The starting design was an antibody Fv that sat across a short helix and nearby strands of its target, the iron-binding protein IscA from Pseudomonadota. All structures and effects on binding described here came from computational prediction, not from laboratory measurement.

Target sequence: MTVKLTESAAHRVASYLQKRGHGVGLRVGVKKTGCSGYAYQLDYADQVEDGDVVFEDRGVKLIVDNSSLPFVDGTEVDFVKDGLNEAFRFRNPNAKGECGCGESFNV

Starting design: VH: QVQLVQSGAEVKKPGSSVKVSCKASGYTFTDYPMHWVRQAPGQGLEWIGVIDPELGGKAYNQKFKGRATITADKSTSTAYMELSSLRSEDTAVYYCARLDDSKYSPTGGFDVWGQGTLVTVSS VL: QIQLTQSPSSLSASVGDRVTITCSASSSVGSIYWYQQKPGKAPKAWIYKTSNLQSGVPSRFSGSGSGTDYTLTISSLQPEDFATYYCQQLKYVPFTFGGGTKVEIK

In silico complex, binder last:
């Protein structure tokens, strides 16, 4: 089981944490949506809390609470520039069969 | 009373599959993650994976790559673990265990265990 | 993957003795969970988040530690404490258990 970052995503996280001057990694979570689906959420984390599961990839800590763990196996986090927009994107092949209310994230 | 009751012991040949059931009672099945753990004879405990019974999310120990399948049936409050391409080293007692991860006691550990299901793989 | 090393692997002690079991992690794990297992039975939750006793666990049991080093202590060993004790970490996947410490009563 893995949670991974593309090289682009890892560079973005590392660069942001360096500029910020604090933080231990990227928090990856899920929230239930209205039609039995879920959406990914991203935050920068200042610490690992009790109940958090930790992954490391490309030198970045990925922090996932236990309730979100079943939804992040096989997730790859990418950072994509699309014109003037810059955003993290998620790919998770294990999300099939859920209501596709979309993926959402704030960073 | 919270209880997890597993299916009975099984004897399997190498290369076959086994599916173990775990029926939950005494609590709201969809509120807690269900984990699977095994214990080879005379050995320690080994985590296999987890399912969220409400929405069907799953995560697995990489060691069981493509061989383990964890599912849940909300209508019967039953979780299942299937292990394919069995080998003699898969001989073990297989346990389901509930993770105590309520909003009032997050990550309280595996607080309720099934009685275990012995799976023997022999030729 | 995080290796949890329990010590000793087995011990024999008299009723009334103070018993200490250690669990050493290969990397910092934040907290440790302890399980008691008697022969032929499923493990039972015993201590969660390092130091919190599960309901029904006698007060002679205690847990402590941080970082990589954790202990389970029985202040006055009783005959019903004969069992194998396992530590577990829930911070890094795959979740791992220690190899167990078998406690025998003389």

Residues are numbered sequentially along each chain. CDR-H2 covered one end of the target helix: heavy V50 and D52 lay against target P70, and the backbone of heavy K58 hydrogen-bonded to that proline's backbone. Heavy L55 nestled among target K32, S36 and F71, while heavy E54 formed a salt bridge with target K32. In CDR-H3, heavy L99 met target N66 at the helix's other end.

CDR-L3 followed a target strand. Light K91 made a backbone hydrogen bond with target V54, and light V93 and F95 together covered a hydrophobic patch of target V53, F55 and L69.

## Mutant 1: light G30K

Light G30K was computed to be roughly neutral and was not kept. This CDR-L1 glycine had no consistent contact, whereas lysine lay along target V48, E49 and D50 and hydrogen-bonded to the V48 backbone. Elsewhere, heavy K65 gained a salt bridge with target D73, and light K91 a hydrogen bond to the target D50 backbone. The cost of ordering and desolvating flexible lysines may have cancelled these gains.

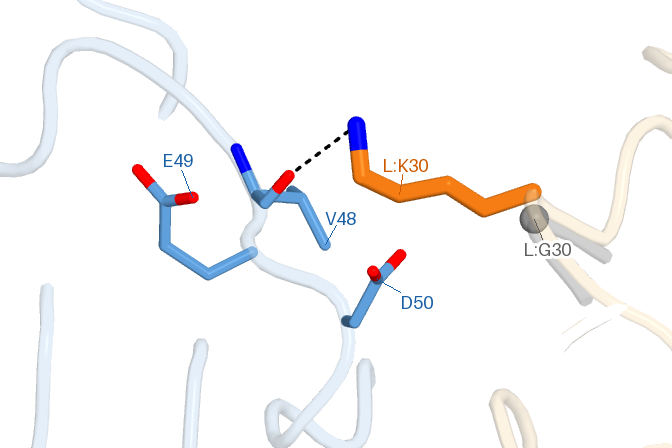
Light G30K beside target V48, E49 and D50, with the old residue in gray, the new one in orange and the target's residues in blue. Each close-up shows one of several predicted models, with close polar atoms joined by dashes; the description keeps to bonds found in a majority of the models.

## Mutant 2: heavy L99R and light V93T

With heavy L99R and light V93T, the modelled interface improved, making this the best design so far. Leucine could offer the polar amide of target N66 only surface contact. Arginine kept that contact and added a hydrogen bond, and heavy D101 also bonded to N66. The threonine stayed against target L69 but lost target F55, and heavy V50 left target P70. A better polar match to N66 is a plausible explanation, although neither mutation was tested alone.

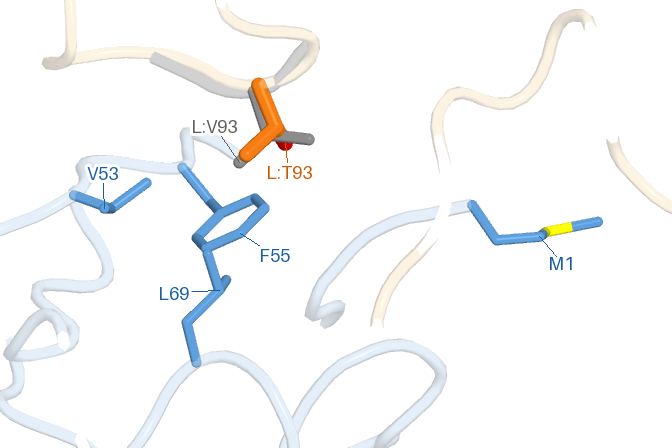
Light V93T with target M1, V53, F55 and L69.

## Mutant 3: heavy D101L and light F95R

Heavy D101L with light F95R ranked far worse than mutant 2, and the antibody could no longer be placed reliably on the target. Leucine's side chain could not replace the aspartate's hydrogen bond to target N66, and arginine brought a charge to where phenylalanine had covered the nonpolar target V53 and L69. Either mismatch could have been responsible.

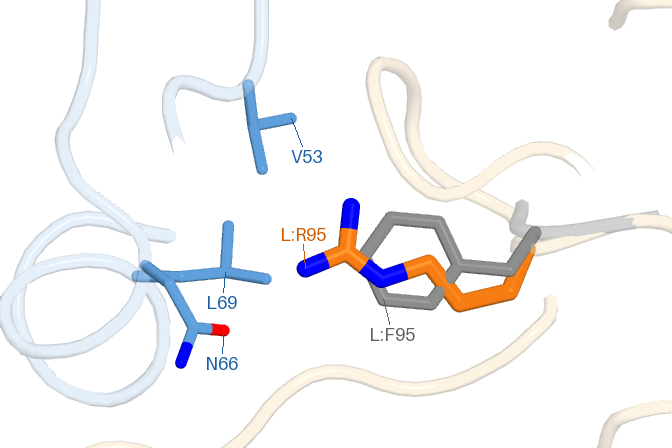
Light F95R, laid onto the earlier design's pose, near target V53, N66 and L69.

## Mutant 4: heavy L55F and G57L

Heavy L55F and G57L were predicted to destabilize the complex severely, leaving its arrangement uncertain. In the best design so far, heavy L55 rested against target Y38 and F71, while heavy G57 only grazed target P70, F71 and V107. Enlarging both may have crowded CDR-H2 against the target, but their effects could not be separated.

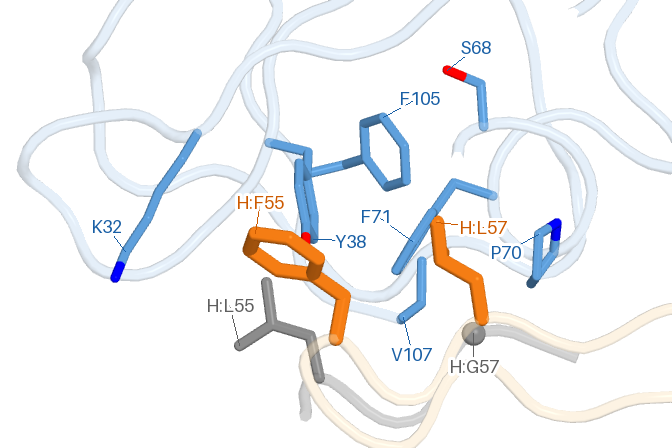
Heavy L55F and G57L, superimposed on the earlier design's pose, with target K32, Y38, P70, F71 and V107.

## Mutant 5: heavy K58W

Heavy K58W was computed to be strongly unfavorable. The lysine had held target P70 through a backbone hydrogen bond, which tryptophan could in principle also make, yet no dependable binding geometry emerged. The large, rigid indole perhaps kept the loop from presenting its backbone to the helix.

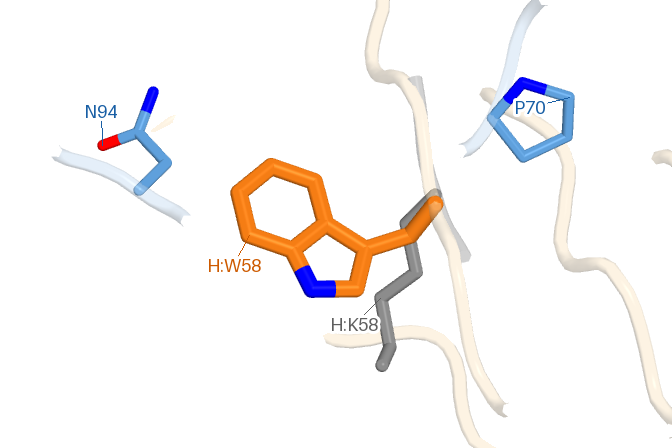
Heavy K58W with target P70 and N94.

## Mutant 6: heavy L55I and K58A

Combining heavy L55I and K58A made the modelled interface deteriorate sharply, and the new contacts could not be trusted. Isoleucine is the same size as leucine but branches closer to the backbone, which might have spoiled the fit against target Y38 and F71. Alanine shortened a residue that bonded to target P70 through its backbone. This pair alone could not show which mutation mattered.

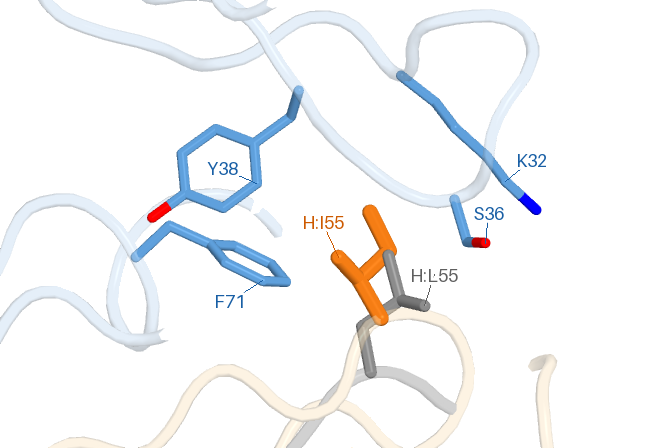
Heavy L55I among target K32, S36, Y38 and F71.

## Mutant 7: heavy P33H

Heavy P33H, in CDR-H1, ranked far worse. Proline had only brushed target N66. Histidine settled against target S67, while framework residue heavy Q62 lost its hydrogen bond to the target M1 backbone. Making room for the larger ring may have shifted the antibody, or the loop may have needed proline's rigidity.

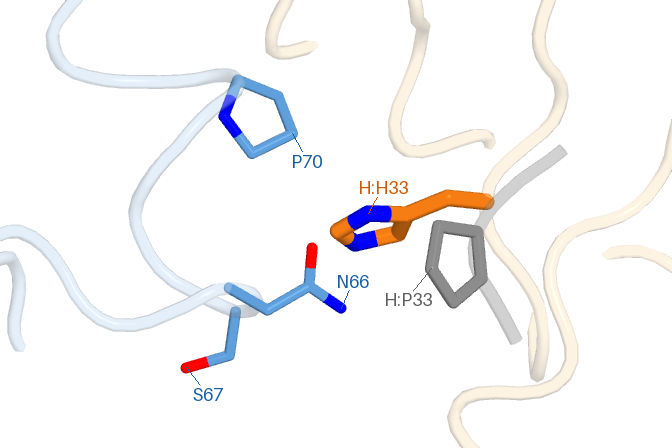
Heavy P33H next to target N66, S67 and P70.

## Mutant 8: heavy G57V

Heavy G57V was predicted to destabilize the complex greatly, with no credible placement on the target. Glycine had skimmed target P70, F71 and V107. Taken with mutant 4, this suggested that the position either lacked room for a branched side chain or needed a backbone conformation that glycine adopts most easily. Mutant 2 remained the best design so far.

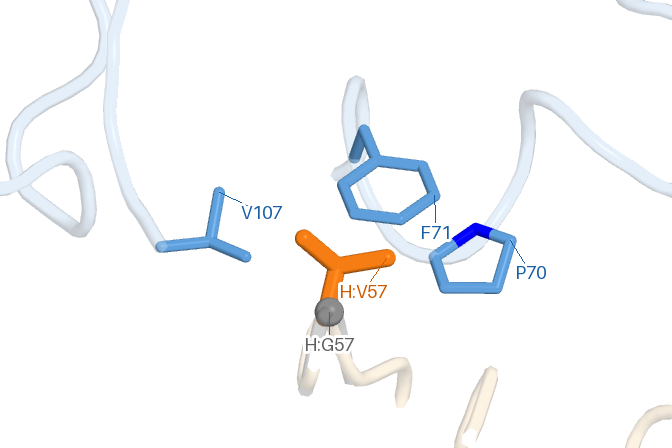
Heavy G57V, overlaid on the earlier design's pose, beside target P70, F71 and V107.

## Mutant 9: heavy K58A

On its own, heavy K58A was computed to be favorable, and it was carried forward. The backbone hydrogen bond to target P70 survived, and heavy V50 and A59 now also touched that proline. Trimming the side chain probably let the loop settle more closely around the helix. Because mutant 6 differed from this one only by heavy L55I, the comparison also traced that earlier setback to the isoleucine.

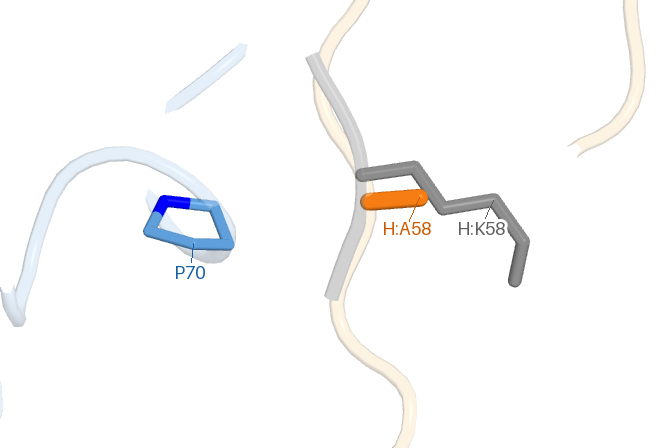
Heavy K58A alongside target P70.

## Mutant 10: heavy R99N and light T93V

Heavy R99N with light T93V ranked far below mutant 9, and the binding mode became uncertain. Asparagine can form hydrogen bonds, but it may have been too short to reach target N66 as arginine did. Valine restored the starting residue, removing the hydroxyl of a threonine that lay against target M1 and L69. The result supported the pair from mutant 2 without distinguishing its members.

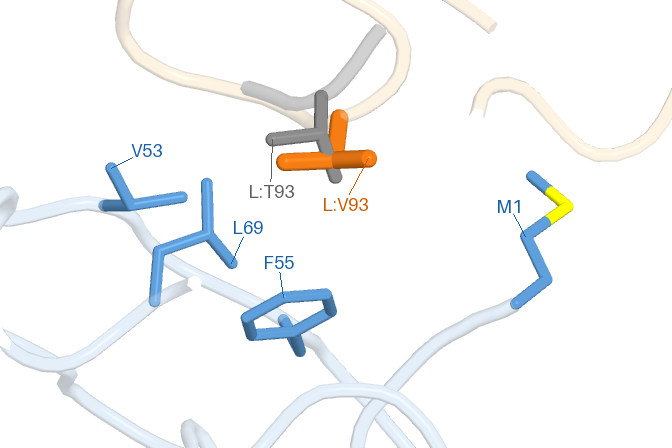
Light T93V near target M1, V53, F55 and L69.

## Mutant 11: heavy E54W

After heavy E54W, the modelled interface deteriorated badly and no reliable contacts could be assigned. Glutamate had formed a salt bridge with target K32. Tryptophan removed the complementary charge and added considerable bulk, both of which likely suited this lysine poorly.

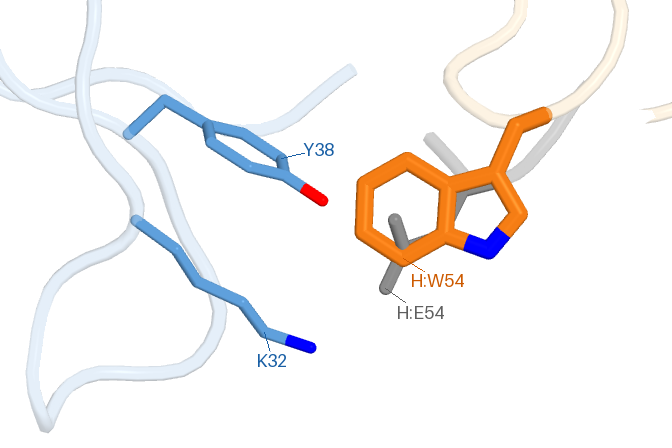
Heavy E54W with target K32 and Y38.

## Mutant 12: heavy P33W and L55F

Heavy P33W and L55F together were computed to be highly unfavorable, giving no well-defined complex. Tryptophan replaced a proline at the edge of target N66, and phenylalanine replaced a leucine fitted among target K32, S36 and F71. Crowding at either site would agree with mutants 4 and 7, though neither mutation was isolated here.

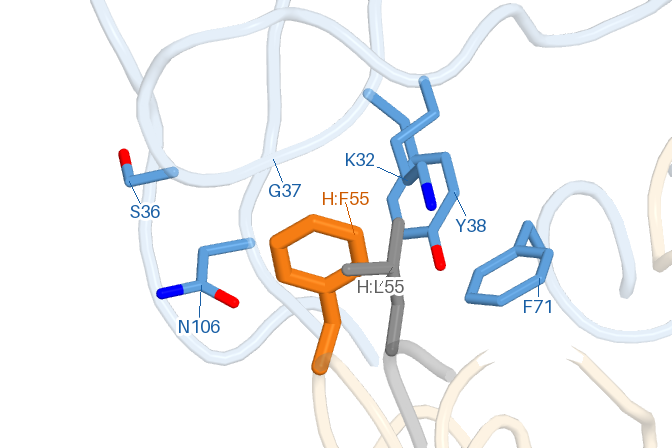
Heavy L55F among target K32, S36, G37, Y38, F71 and N106.

## Mutant 13: light K91R

Light K91R was predicted to stabilize the complex and joined the best design so far. Arginine preserved what lysine had been doing in mutant 9: it lay against target V48 and V54, hydrogen-bonded to the backbones of target E49 and D52, and paired its own backbone with V54. Elsewhere, heavy L55 gained contact with target Y38 and light K49 with target D50, while heavy A59 left target P70.

The unchanged local contacts did not explain the gain. Arginine's broad guanidinium group may have met the backbone carbonyls with better geometry.

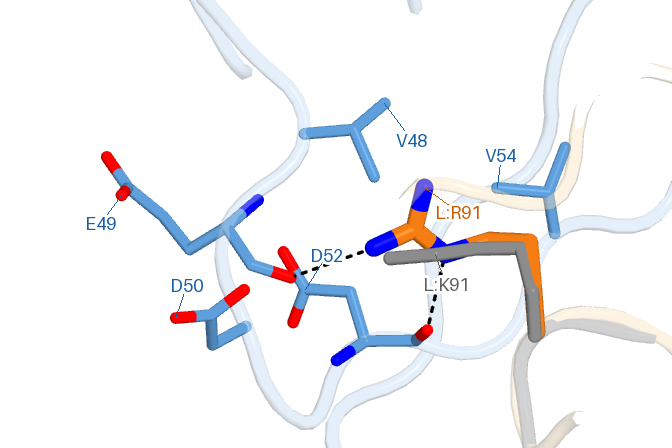
Light K91R with target V48, E49, D50, D52 and V54.

## Mutant 14: heavy L55A

Heavy L55A ranked much worse than mutant 13, and the antibody's position was left in doubt. Leucine had filled the space between target K32, S36, Y38 and F71. Alanine's methyl group presumably left much of that space empty, giving up hydrophobic contact with the aromatic rings.

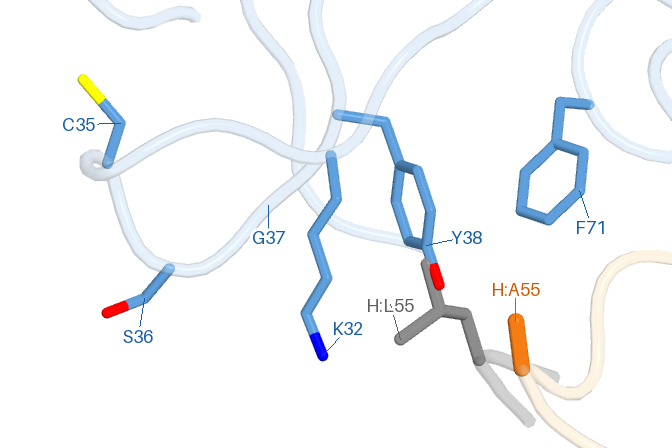
Heavy L55A near target K32, C35, S36, G37, Y38 and F71.

## Mutant 15: light F95V

For light F95V, the prediction was a large destabilization, with no convincing bound arrangement. Phenylalanine had spanned target V53 on the strand and target L69 on the helix. Valine is also hydrophobic, so the loss suggested that this position needed the ring's reach and area as well.

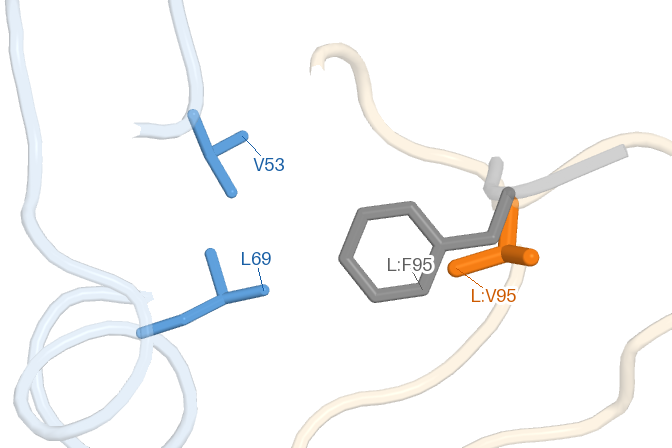
Light F95V beside target V53 and L69.

## Mutant 16: heavy R99T and light F95L

Heavy R99T and light F95L caused a steep deterioration of the modelled interface. Threonine scarcely reached target N66, and the hydrogen bonds that heavy R99 and D101 had made to it disappeared. Unlike phenylalanine, leucine held no lasting contact with target V53 or L69. Although heavy A59 regained target P70, heavy D52 lost a salt bridge with target K32 and heavy L55 left target S36. Both replacements appeared too short, but their shares of the loss were unknown.

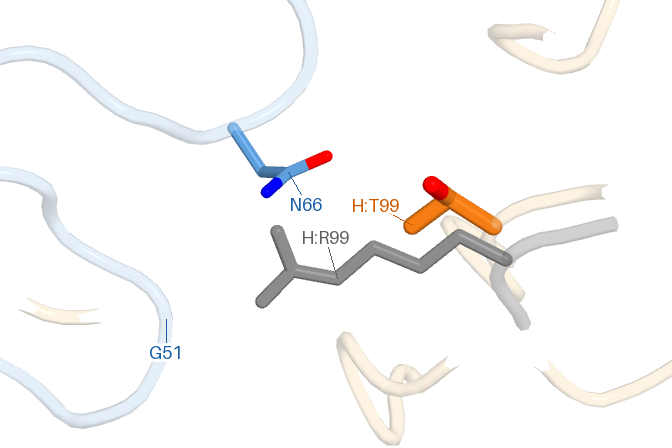
Heavy R99T with target G51 and N66.

## Mutant 17: heavy L55Y

Heavy L55Y was computed to be very unfavorable. Tyrosine still touched target K32, Y38 and F71, but no longer S36. Its neighbors suffered too: heavy D52 and E54 lost their salt bridges with target K32, and heavy V50 separated from target P70. The longer aromatic side chain seemed to fit only by disturbing the surrounding loop.

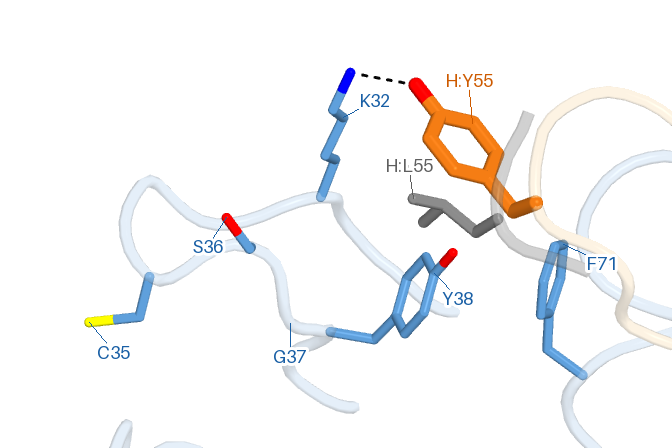
Heavy L55Y among target K32, C35, S36, G37, Y38 and F71.

## Mutant 18: heavy A58K and light L90A

Heavy A58K with light L90A ranked worse and was not kept. The restored lysine maintained the backbone bond to target P70. Light L90 had made only glancing contact with target D52 and V53, as did alanine, which also grazed target N66. Meanwhile, heavy D101 lost its hydrogen bond to N66. The decline agreed with mutant 9's preference for heavy A58, though light L90A may have contributed.

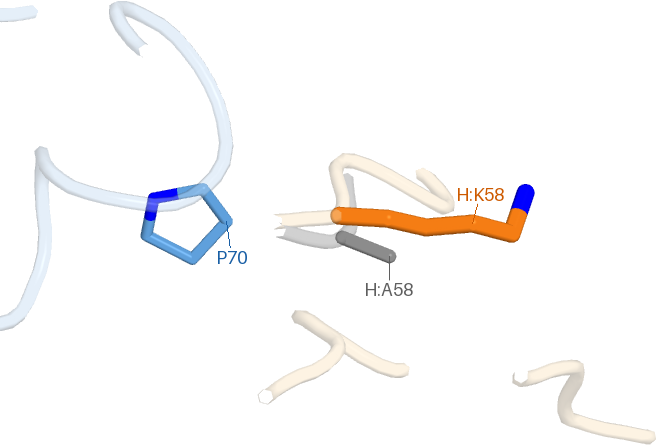
Heavy A58K next to target P70.

## The best design and what the predictions favor

Mutant 13 was the best design overall. It carried heavy K58A and L99R with light K91R and V93T, ranked far better than the start, and had a confidently predicted interface.

Final design: VH: QVQLVQSGAEVKKPGSSVKVSCKASGYTFTDYPMHWVRQAPGQGLEWIGVIDPELGGAAYNQKFKGRATITADKSTSTAYMELSSLRSEDTAVYYCARRDDSKYSPTGGFDVWGQGTLVTVSS VL: QIQLTQSPSSLSASVGDRVTITCSASSSVGSIYWYQQKPGKAPKAWIYKTSNLQSGVPSRFSGSGSGTDYTLTISSLQPEDFATYYCQQLRYTPFTFGGGTKVEIK

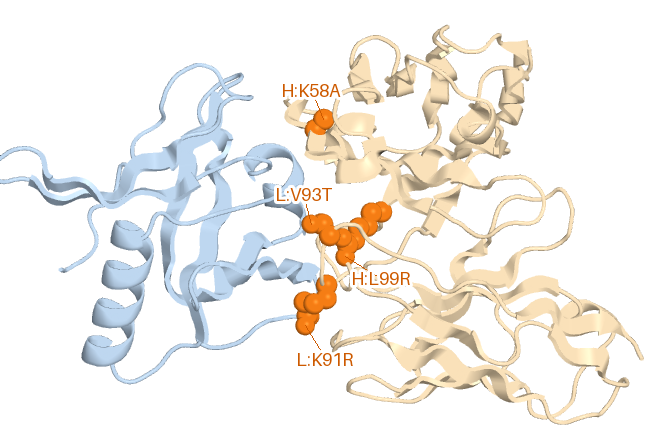
The whole final complex, with the target in pale blue, the binder in pale orange and side chains that differ from the start as orange spheres.

Against this face of IscA, the predictions favor a closely fitted CDR-H2. Heavy 55 prefers leucine between target K32, S36, Y38 and F71, with acidic heavy D52 and E54 pairing with K32. Glycine suits heavy 57, and a small alanine suits heavy 58, where the backbone makes the bond to target P70.

At target N66, the favored partners are a long hydrogen-bond donor, heavy R99, and the acceptor heavy D101. The gain with that arginine came together with light T93, a small residue beside target M1 and L69. Along the target strand, the predictions favor light R91 for the backbone around target E49 to V54, and the aromatic light F95 to span target V53 and L69.

They disfavor smaller, beta-branched or aromatic replacements at heavy 55, added bulk at heavy 33, 57 and 58, and a large neutral residue at heavy 54. Shortening light 95 also ranked poorly, as did paired mutations that charged it or shortened heavy R99. Extra contacts from a lysine at light 30 brought no predicted benefit, so a close fit to the target's helix and strands appears to matter more than a wider footprint.